The target is a T9SS type A sorting domain-containing protein from a Mucilaginibacter species, or a portion of that protein: EREALPPYQLLTFTGQKITSGVQLNWVASNAGTYTGFVLEKEGADNTFSPIYTTQSNNSSKYGFVDNNPVIGNNIYRLAQNDINGNITYSSLITIGYNNVSSNGYFSVYPNPSKSIINVLVNSTTANNANYTADIYNASGVLMDHRLLSTYTWTEDVSSYKEGVYIIALKNTNGDGLEMEKFIKIK

The starting binder is a nanobody: QVQLVESGGGLVQAGGSLRLSCAASGFTLSNYAVHWYRQAPGKEREWVAAISRGEASIHYADSVKGRFTISRDNAKNTVYLQMNSLKPEDTAVYYCNVEVLDASLTLFSYWGQGTQVTVSS

Backbone model:
Amino acid sequence: EREALPPYQLLTFTGQKITSGVQLNWVASNAGTYTGFVLEKEGADNTFSPIYTTQSNNSSKYGFVDNNPVIGNNIYRLAQNDINGNITYSSLITIGYNNVSSNGYFSVYPNPSKSIINVLVNSTTANNANYTADIYNASGVLMDHRLLSTYTWTEDVSSYKEGVYIIALKNTNGDGLEMEKFIKIK
Amino acid sequence: QVQLVESGGGLVQAGGSLRLSCAASGFTLSNYAVHWYRQAPGKEREWVAAISRGEASIHYADSVKGRFTISRDNAKNTVYLQMNSLKPEDTAVYYCNVEVLDASLTLFSYWGQGTQVTVSS
């Protein structure tokens, strides 16, 4: 005997950074078996709060732009209501967001670099006294993790292979604040 | 569905040892950097250790160097934190964190729910 299918099926739930915020999209089948959705976002207190409520519709496709993302990780879920009043939650999705202004958060120089990089954190970007930095290569290998107690530091990258690298600046909780790229040459 | 589940916490006397596990489902941990963080009561969460993709490099906070060892078992899709010579100040909830770099070089972060470690004096 087969188990009955759920009264609705969430086919996709995705998000992406856009210029104006975080674009969220989802697709659900079996439109007649659910009444609507509540898009929820995790707050600083680690509880989810609604940010968008909608009814089911004929198109089965849904979208919303979160125009108030936090710098760093933005965590979302969907609450799906069925015709019997039951609520089912989607898996969490996490969307990294940063300010798209090129001079808003921190600077890395020289870029390209041969042997050292200097990082200067813009005080208007950060509210915390302490930050951490993770450096990744383009393949996702963690090259270094540093605790920063000042707005400047120097990293010796002479042993890095040529290529593109990512510096992710985070608060001490590990929440992302900003990312920048630099190029290692020779 | 991506999930990270920490386990192995508990109560231990100072000087003792515990091994924490971070097990993943929905993705292959060996492809990503894995971090351990901890949060003591009333304090901000702080970084403890990290292992890079494929064990290429391993990093520790100064407060745990020489006492903690991070490792991974790819067959079990699990990362471990071996904690030796435990001190009361190691008392915290320990969290597993995975950093995923996508093809657009955008970094995504996933967190487990944590496991409690309590070190009595």

The starting site centres on the target's Tyr136, a strand residue surrounded by the binder's Ala33, His35, Glu99 and Leu107. The binder's CDR2 loop meets target Val141 and Leu142, while its framework rests against the target loop from Asn173 to Asp175. All structures and binding effects here are computed, and none is measured. Each step mutates the parent, meaning the best design so far.

For binding to the target, is leucine 107 to phenylalanine an upgrade or a downgrade?

A predicted downgrade, so the parent stays. The leucine, in CDR3, lies against target Tyr136. An aromatic ring might seem a natural partner for tyrosine, but this variant cannot be placed reliably on the target, leaving no contacts to explain the loss.

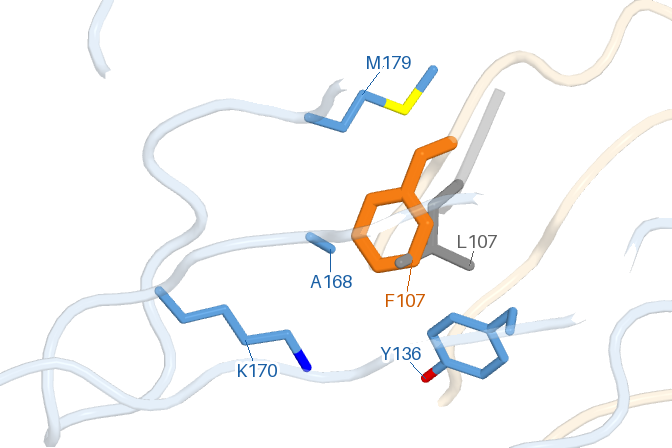
Leucine 107 to phenylalanine, with the old side chain in gray, the new in orange, and target Tyr136, Ala168, Lys170 and Met179 in blue. Only one of the repeated predictions is pictured each time, with dashes for its possible hydrogen bonds; the text follows the consensus of the predictions, so the two can differ.

Would serine 52 to asparagine make binding weaker than the parent's, or stronger?

Probably neither: the predictions are roughly equal, and serine stays. This CDR2 serine touches target Leu142. Asparagine also reaches target Val141 and hydrogen bonds to the Leu142 backbone, but the pose shifts and binder Ser57 loses its bond to that backbone. The gain and loss may cancel.

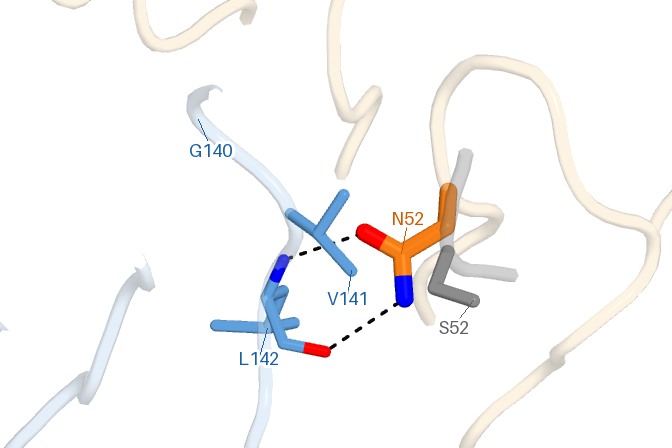
Serine 52 to asparagine, beside target Gly140, Val141 and Leu142.

Hypothetically, would serine 109 to phenylalanine make this a worse binder or a better one?

Worse, by prediction, and the mutation is dropped. The CDR3 serine has no consistent contact with the target, and with phenylalanine the binder's placement becomes uncertain. The contacts do not reveal why.

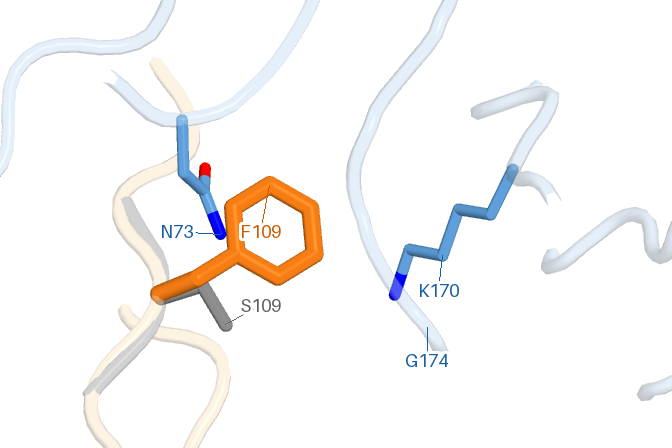
Serine 109 to phenylalanine, laid onto the parent's pose near target Asn73, Lys170 and Gly174.

Should leucine 107 to proline be considered a gain-of-binding mutation?

No, it loses a great deal of predicted binding and is discarded. Where leucine meets target Tyr136, the variant has no dependable binding position. Proline is shorter, restricts the backbone and lacks an amide hydrogen, so it may distort CDR3.

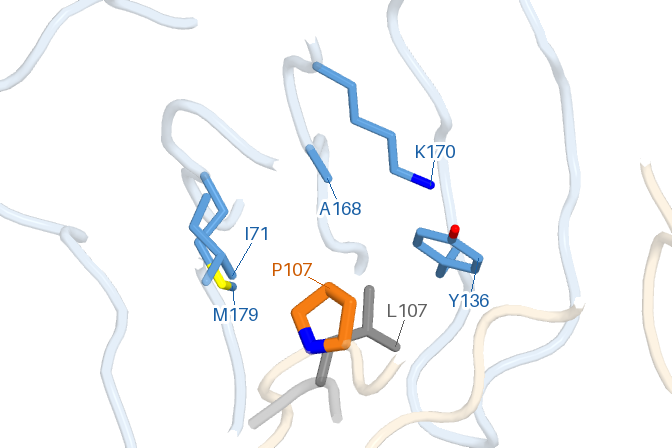
Leucine 107 to proline, among target Ile71, Tyr136, Lys170 and Met179.

How would binding shift if the binder took on both tyrosine 32 to proline and leucine 107 to phenylalanine?

It is predicted to strengthen, and the double mutant becomes the parent. Position 32, in CDR1, makes no lasting target contact before or after. Phe107 keeps the contact with target Tyr136 and extends to the hydrophobic Ile166 and Met179. Binder Ser52 and His59 gain hydrogen bonds to the target's Leu142 backbone, while binder Arg53 loses its bond to target Ser139 and binder Glu99 its packing against Tyr136.

Phenylalanine alone fares worse, so its value depends on context. Proline may shape CDR1 in a way that accommodates the ring, but it is not tested by itself.

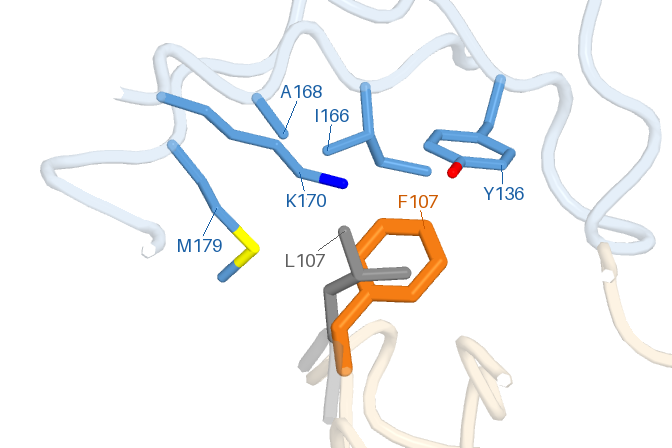
Leucine 107 to phenylalanine, among target Tyr136, Ile166, Lys170 and Met179.

In which direction, if any, does alanine 33 to valine move binding?

Upward: predicted binding improves, and valine is carried forward. Alanine, in CDR1, touches only target Tyr136, whereas valine spans Tyr136 and Leu142, plausibly filling a small hydrophobic gap. Binder Glu99 takes over from binder His35 in hydrogen bonding to Tyr136, though it also nears the like-charged target Asp134. Binder Ser52 stops packing against target Leu142.

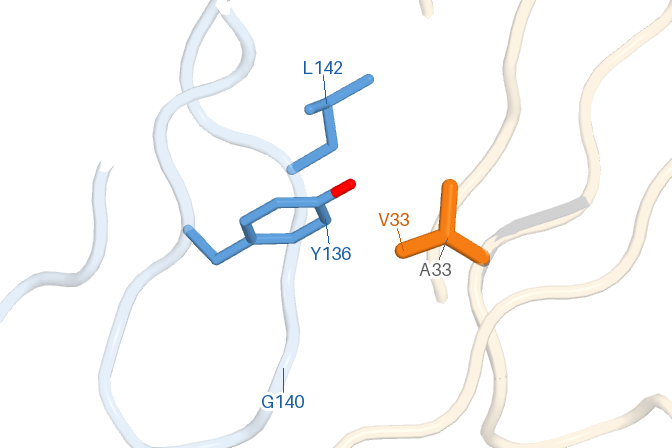
Alanine 33 to valine, with the old binder laid onto the new pose by target Tyr136, Gly140 and Leu142.

Is phenylalanine 107 to arginine an upgrade or a downgrade?

A large predicted downgrade, so phenylalanine stays. In the current parent it nestles among target Ile71, Gly72, Tyr136 and Met179, and its backbone bonds to that of target Tyr97. With arginine, no convincing complex emerges. This largely nonpolar patch probably offers too little compensation for burying a charge.

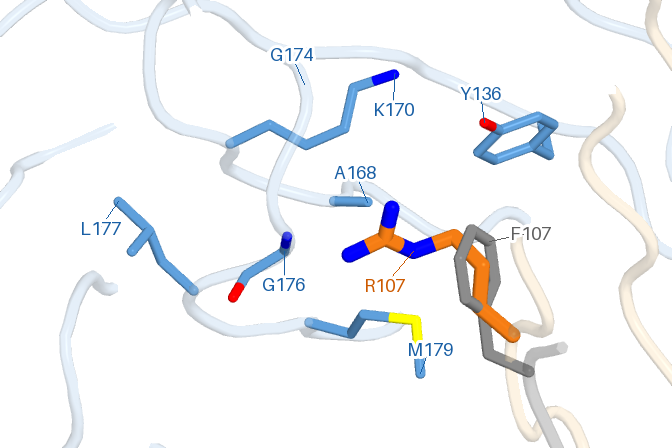
Phenylalanine 107 to arginine, near target Tyr136, Lys170, Leu177 and Met179.

Would leucine 105 to tryptophan, together with phenylalanine 108 to asparagine, make binding weaker or stronger?

Much weaker, the prediction says, and neither CDR3 mutation is kept. Leu105 lies against target Ile166 and Lys181, its backbone bonded to target Asn98. Tryptophan keeps that packing and adds target Ala138 and Val164, but lacks the bond. Phe108 grazes target Gly72, Asn73 and Gly96, whereas asparagine has no regular partner. Wider contact at one position is evidently no guarantee, though the blame cannot be divided between the mutations.

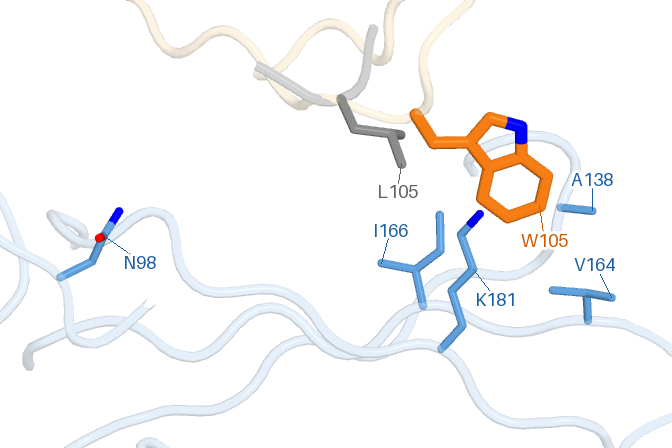
Leucine 105 to tryptophan, among target Asn98, Ala138, Val164, Ile166 and Lys181.

Would serine 52 to tyrosine make the nanobody worse at binding or better?

Far worse in the prediction, so serine remains. It now sits against target Val141 and hydrogen bonds to the backbone of target Leu142, while the tyrosine variant finds no reliable fit. Since asparagine is tolerated in an earlier parent, the likely difficulty is a large ring so close to the target's backbone.

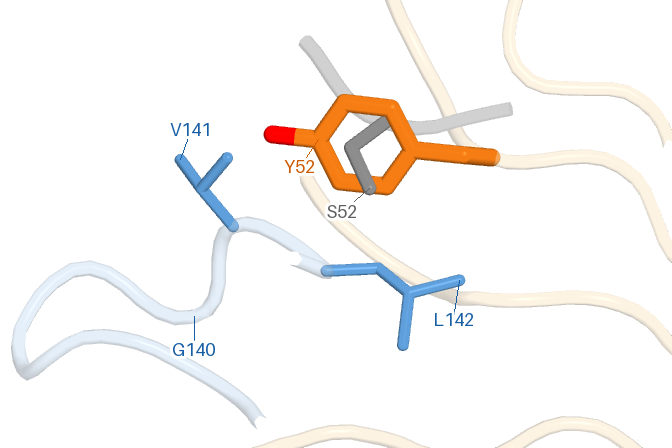
Serine 52 to tyrosine, beside target Gly140, Val141 and Leu142.

Does glutamate 99 to isoleucine count as a gain of binding?

No, modelled binding falls steeply, and the parent stands. This CDR3 glutamate forms a salt bridge with target Lys170 and a hydrogen bond with target Tyr136, and isoleucine only brushes those residues. Binder Phe107 gains contact with target Ala168, but binder Arg45 loses a backbone bond to target Asn173. The glutamate's polar partnerships appear to outweigh any repulsion from target Asp134.

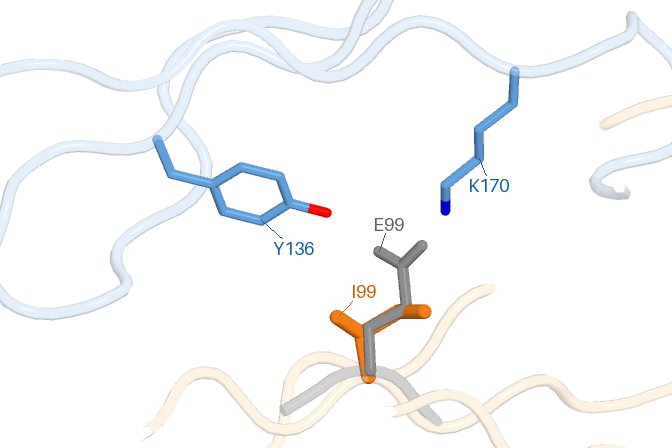
Glutamate 99 to isoleucine, with the old binder laid onto the new pose by target Tyr136 and Lys170.

How would binding shift with aspartate 102 to arginine?

It is expected to strengthen, and this variant becomes the parent. The CDR3 aspartate has no stable partner on the target. Arginine hydrogen bonds to target Asn46 and the backbones of Gly43 and Ala44. Its length and positive charge probably suit this stretch, which includes the acidic Glu42 and Asp45.

The pose shifts too. Binder Val100 meets target Ala44, and binder Thr106 and Phe107 bond to the backbones of target Asn73 and Ile71, respectively, while binder Ser57 loses its bond to target Leu142.

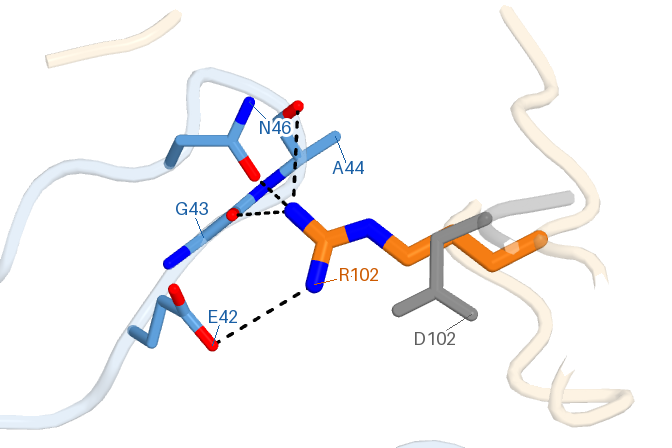
Aspartate 102 to arginine, with the old binder laid onto the new pose by target Glu42, Gly43, Ala44 and Asn46.

Is leucine 105 to valine an upgrade or a downgrade?

Neither: it is a sideways move in predicted binding, and leucine stays. Leucine rests on target Ile166 and Lys181, while the shorter valine merely skims target Ile71, Gly72, Asn73, Met179 and Lys181. This suggests that close packing here contributes little in this pose.

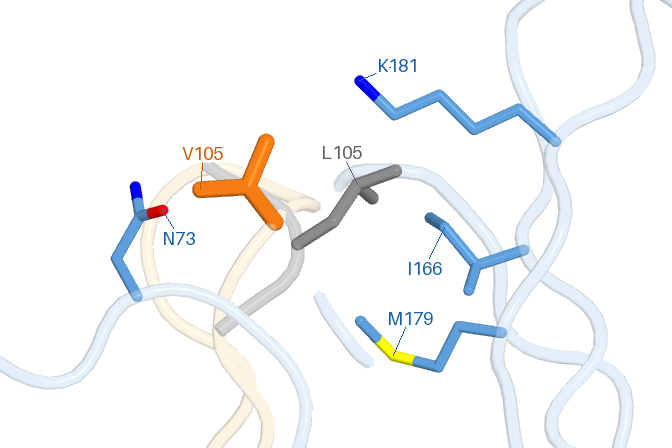
Leucine 105 to valine, near target Asn73, Ile166, Met179 and Lys181.

Would the leucine 105 to lysine variant bind more weakly than the parent, or more strongly?

About equally, as computed, so the parent is unchanged. Lysine trades the packing against target Ile166 and Lys181 for glancing contact with Ile71, Gly72, Asn73 and Met179, and the backbone of binder Ser104 gains a hydrogen bond to target Lys181. The position may be exposed enough for a charge to stay in water.

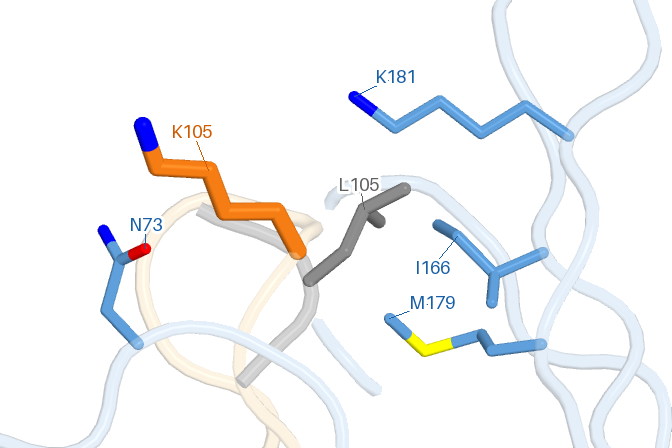
Leucine 105 to lysine, near target Asn73, Ile166, Met179 and Lys181.

Hypothetically, would glycine 26 to isoleucine make binding worse or better?

Better, by prediction, and isoleucine joins the parent. The CDR1 glycine hardly reaches target Asp45, whereas isoleucine presses against both Ala44 and Asp45. The backbones of binder Gln1 and Val2 gain hydrogen bonds to target Thr47 and Asp45, respectively, and binder Leu29 also meets Asp45, although binder Phe107 loses contact with target Lys170. The added side chain seems to help seat the target loop against the nanobody's N-terminus.

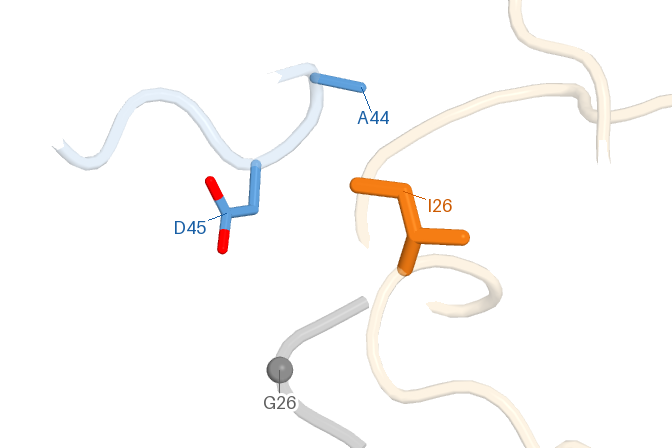
Glycine 26 to isoleucine, with the old binder laid onto the new pose by target Ala44 and Asp45.

Should arginine 102 to asparagine plus phenylalanine 108 to aspartate be considered a gain-of-binding pair?

No, predicted binding drops sharply, and both are set aside. In this parent, Arg102 forms a salt bridge with target Glu42 and bonds to Ala44 and Asn46, while Phe108 covers target Gly43, Ala44 and Val70. Neither replacement holds a contact. The binder's N-terminal hydrogen bonds vanish too, though its Leu101 and Thr106 pick up target Ser139 and Met179. A more negative CDR3 probably suits this acidic region poorly, but the step does not separate the mutations.

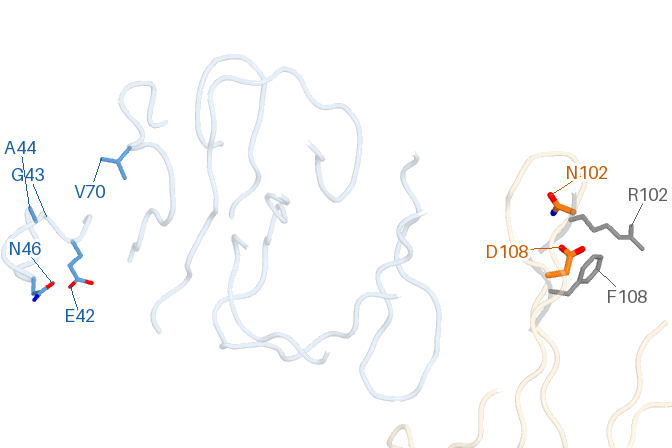
Arginine 102 to asparagine and phenylalanine 108 to aspartate, near target Glu42, Gly43, Ala44, Asn46 and Val70.

Which way, if any, does binding move with phenylalanine 108 to leucine?

Downward: modelled binding deteriorates, and phenylalanine is retained. Leucine fails to keep the ring's contacts with target Gly43, Ala44 and Val70, and binder Gln1 and Val2 again lose their bonds to target Asp45 and Thr47. Hydrophobicity alone seems insufficient, perhaps because it takes a broad, flat ring to span this surface.

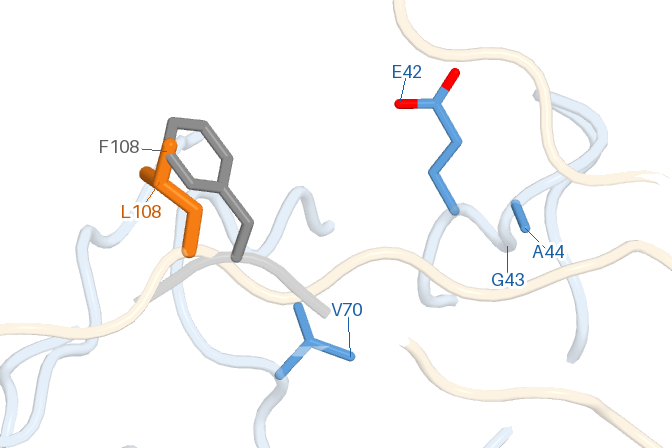
Phenylalanine 108 to leucine, near target Glu42, Gly43, Ala44 and Val70.

Which design comes out best overall?

It is the one carrying Ile26, Pro32, Val33, Arg102 and Phe107. It is predicted to bind far better than the starting nanobody, and its interface is modelled with confidence.

Its sequence is: QVQLVESGGGLVQAGGSLRLSCAASIFTLSNPVVHWYRQAPGKEREWVAAISRGEASIHYADSVKGRFTISRDNAKNTVYLQMNSLKPEDTAVYYCNVEVLRASLTFFSYWGQGTQVTVSS

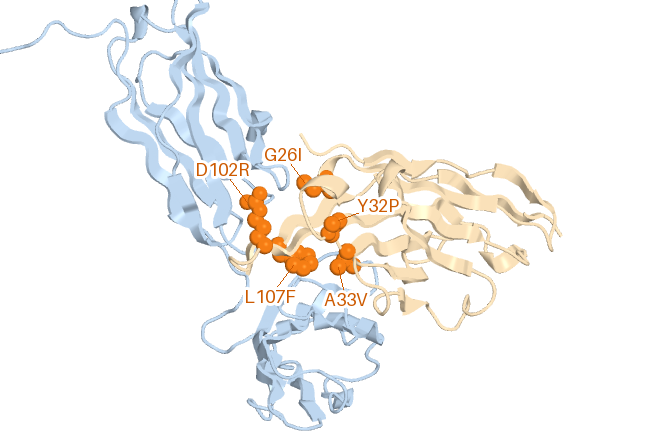
The whole final complex, with the target in pale blue, the binder in pale orange and the side chains that differ from the start as orange spheres.

What does this target want from a binder?

The predictions favor hydrophobic cover around target Tyr136, supplied by binder Val33, Leu101 and Phe107, the last in company with Pro32. They also favor glutamate at binder position 99, paired with target Tyr136 and Lys170, and a small polar residue at 52 to bond with the target's Leu142 backbone. The binder's framework Arg45 adds a salt bridge to target Asp175. Along the target's acidic stretch from Glu42 to Thr47, the preferred binder offers a long, positive side chain at 102, a branched hydrophobic one at 26 and an aromatic ring at 108.

Binder position 105 is more forgiving, accepting valine or lysine. The predictions argue against proline or arginine at 107, bulky rings at 52 or 109, exchanging the charge at 99 for a hydrophobic side chain, and giving up the ring at 108.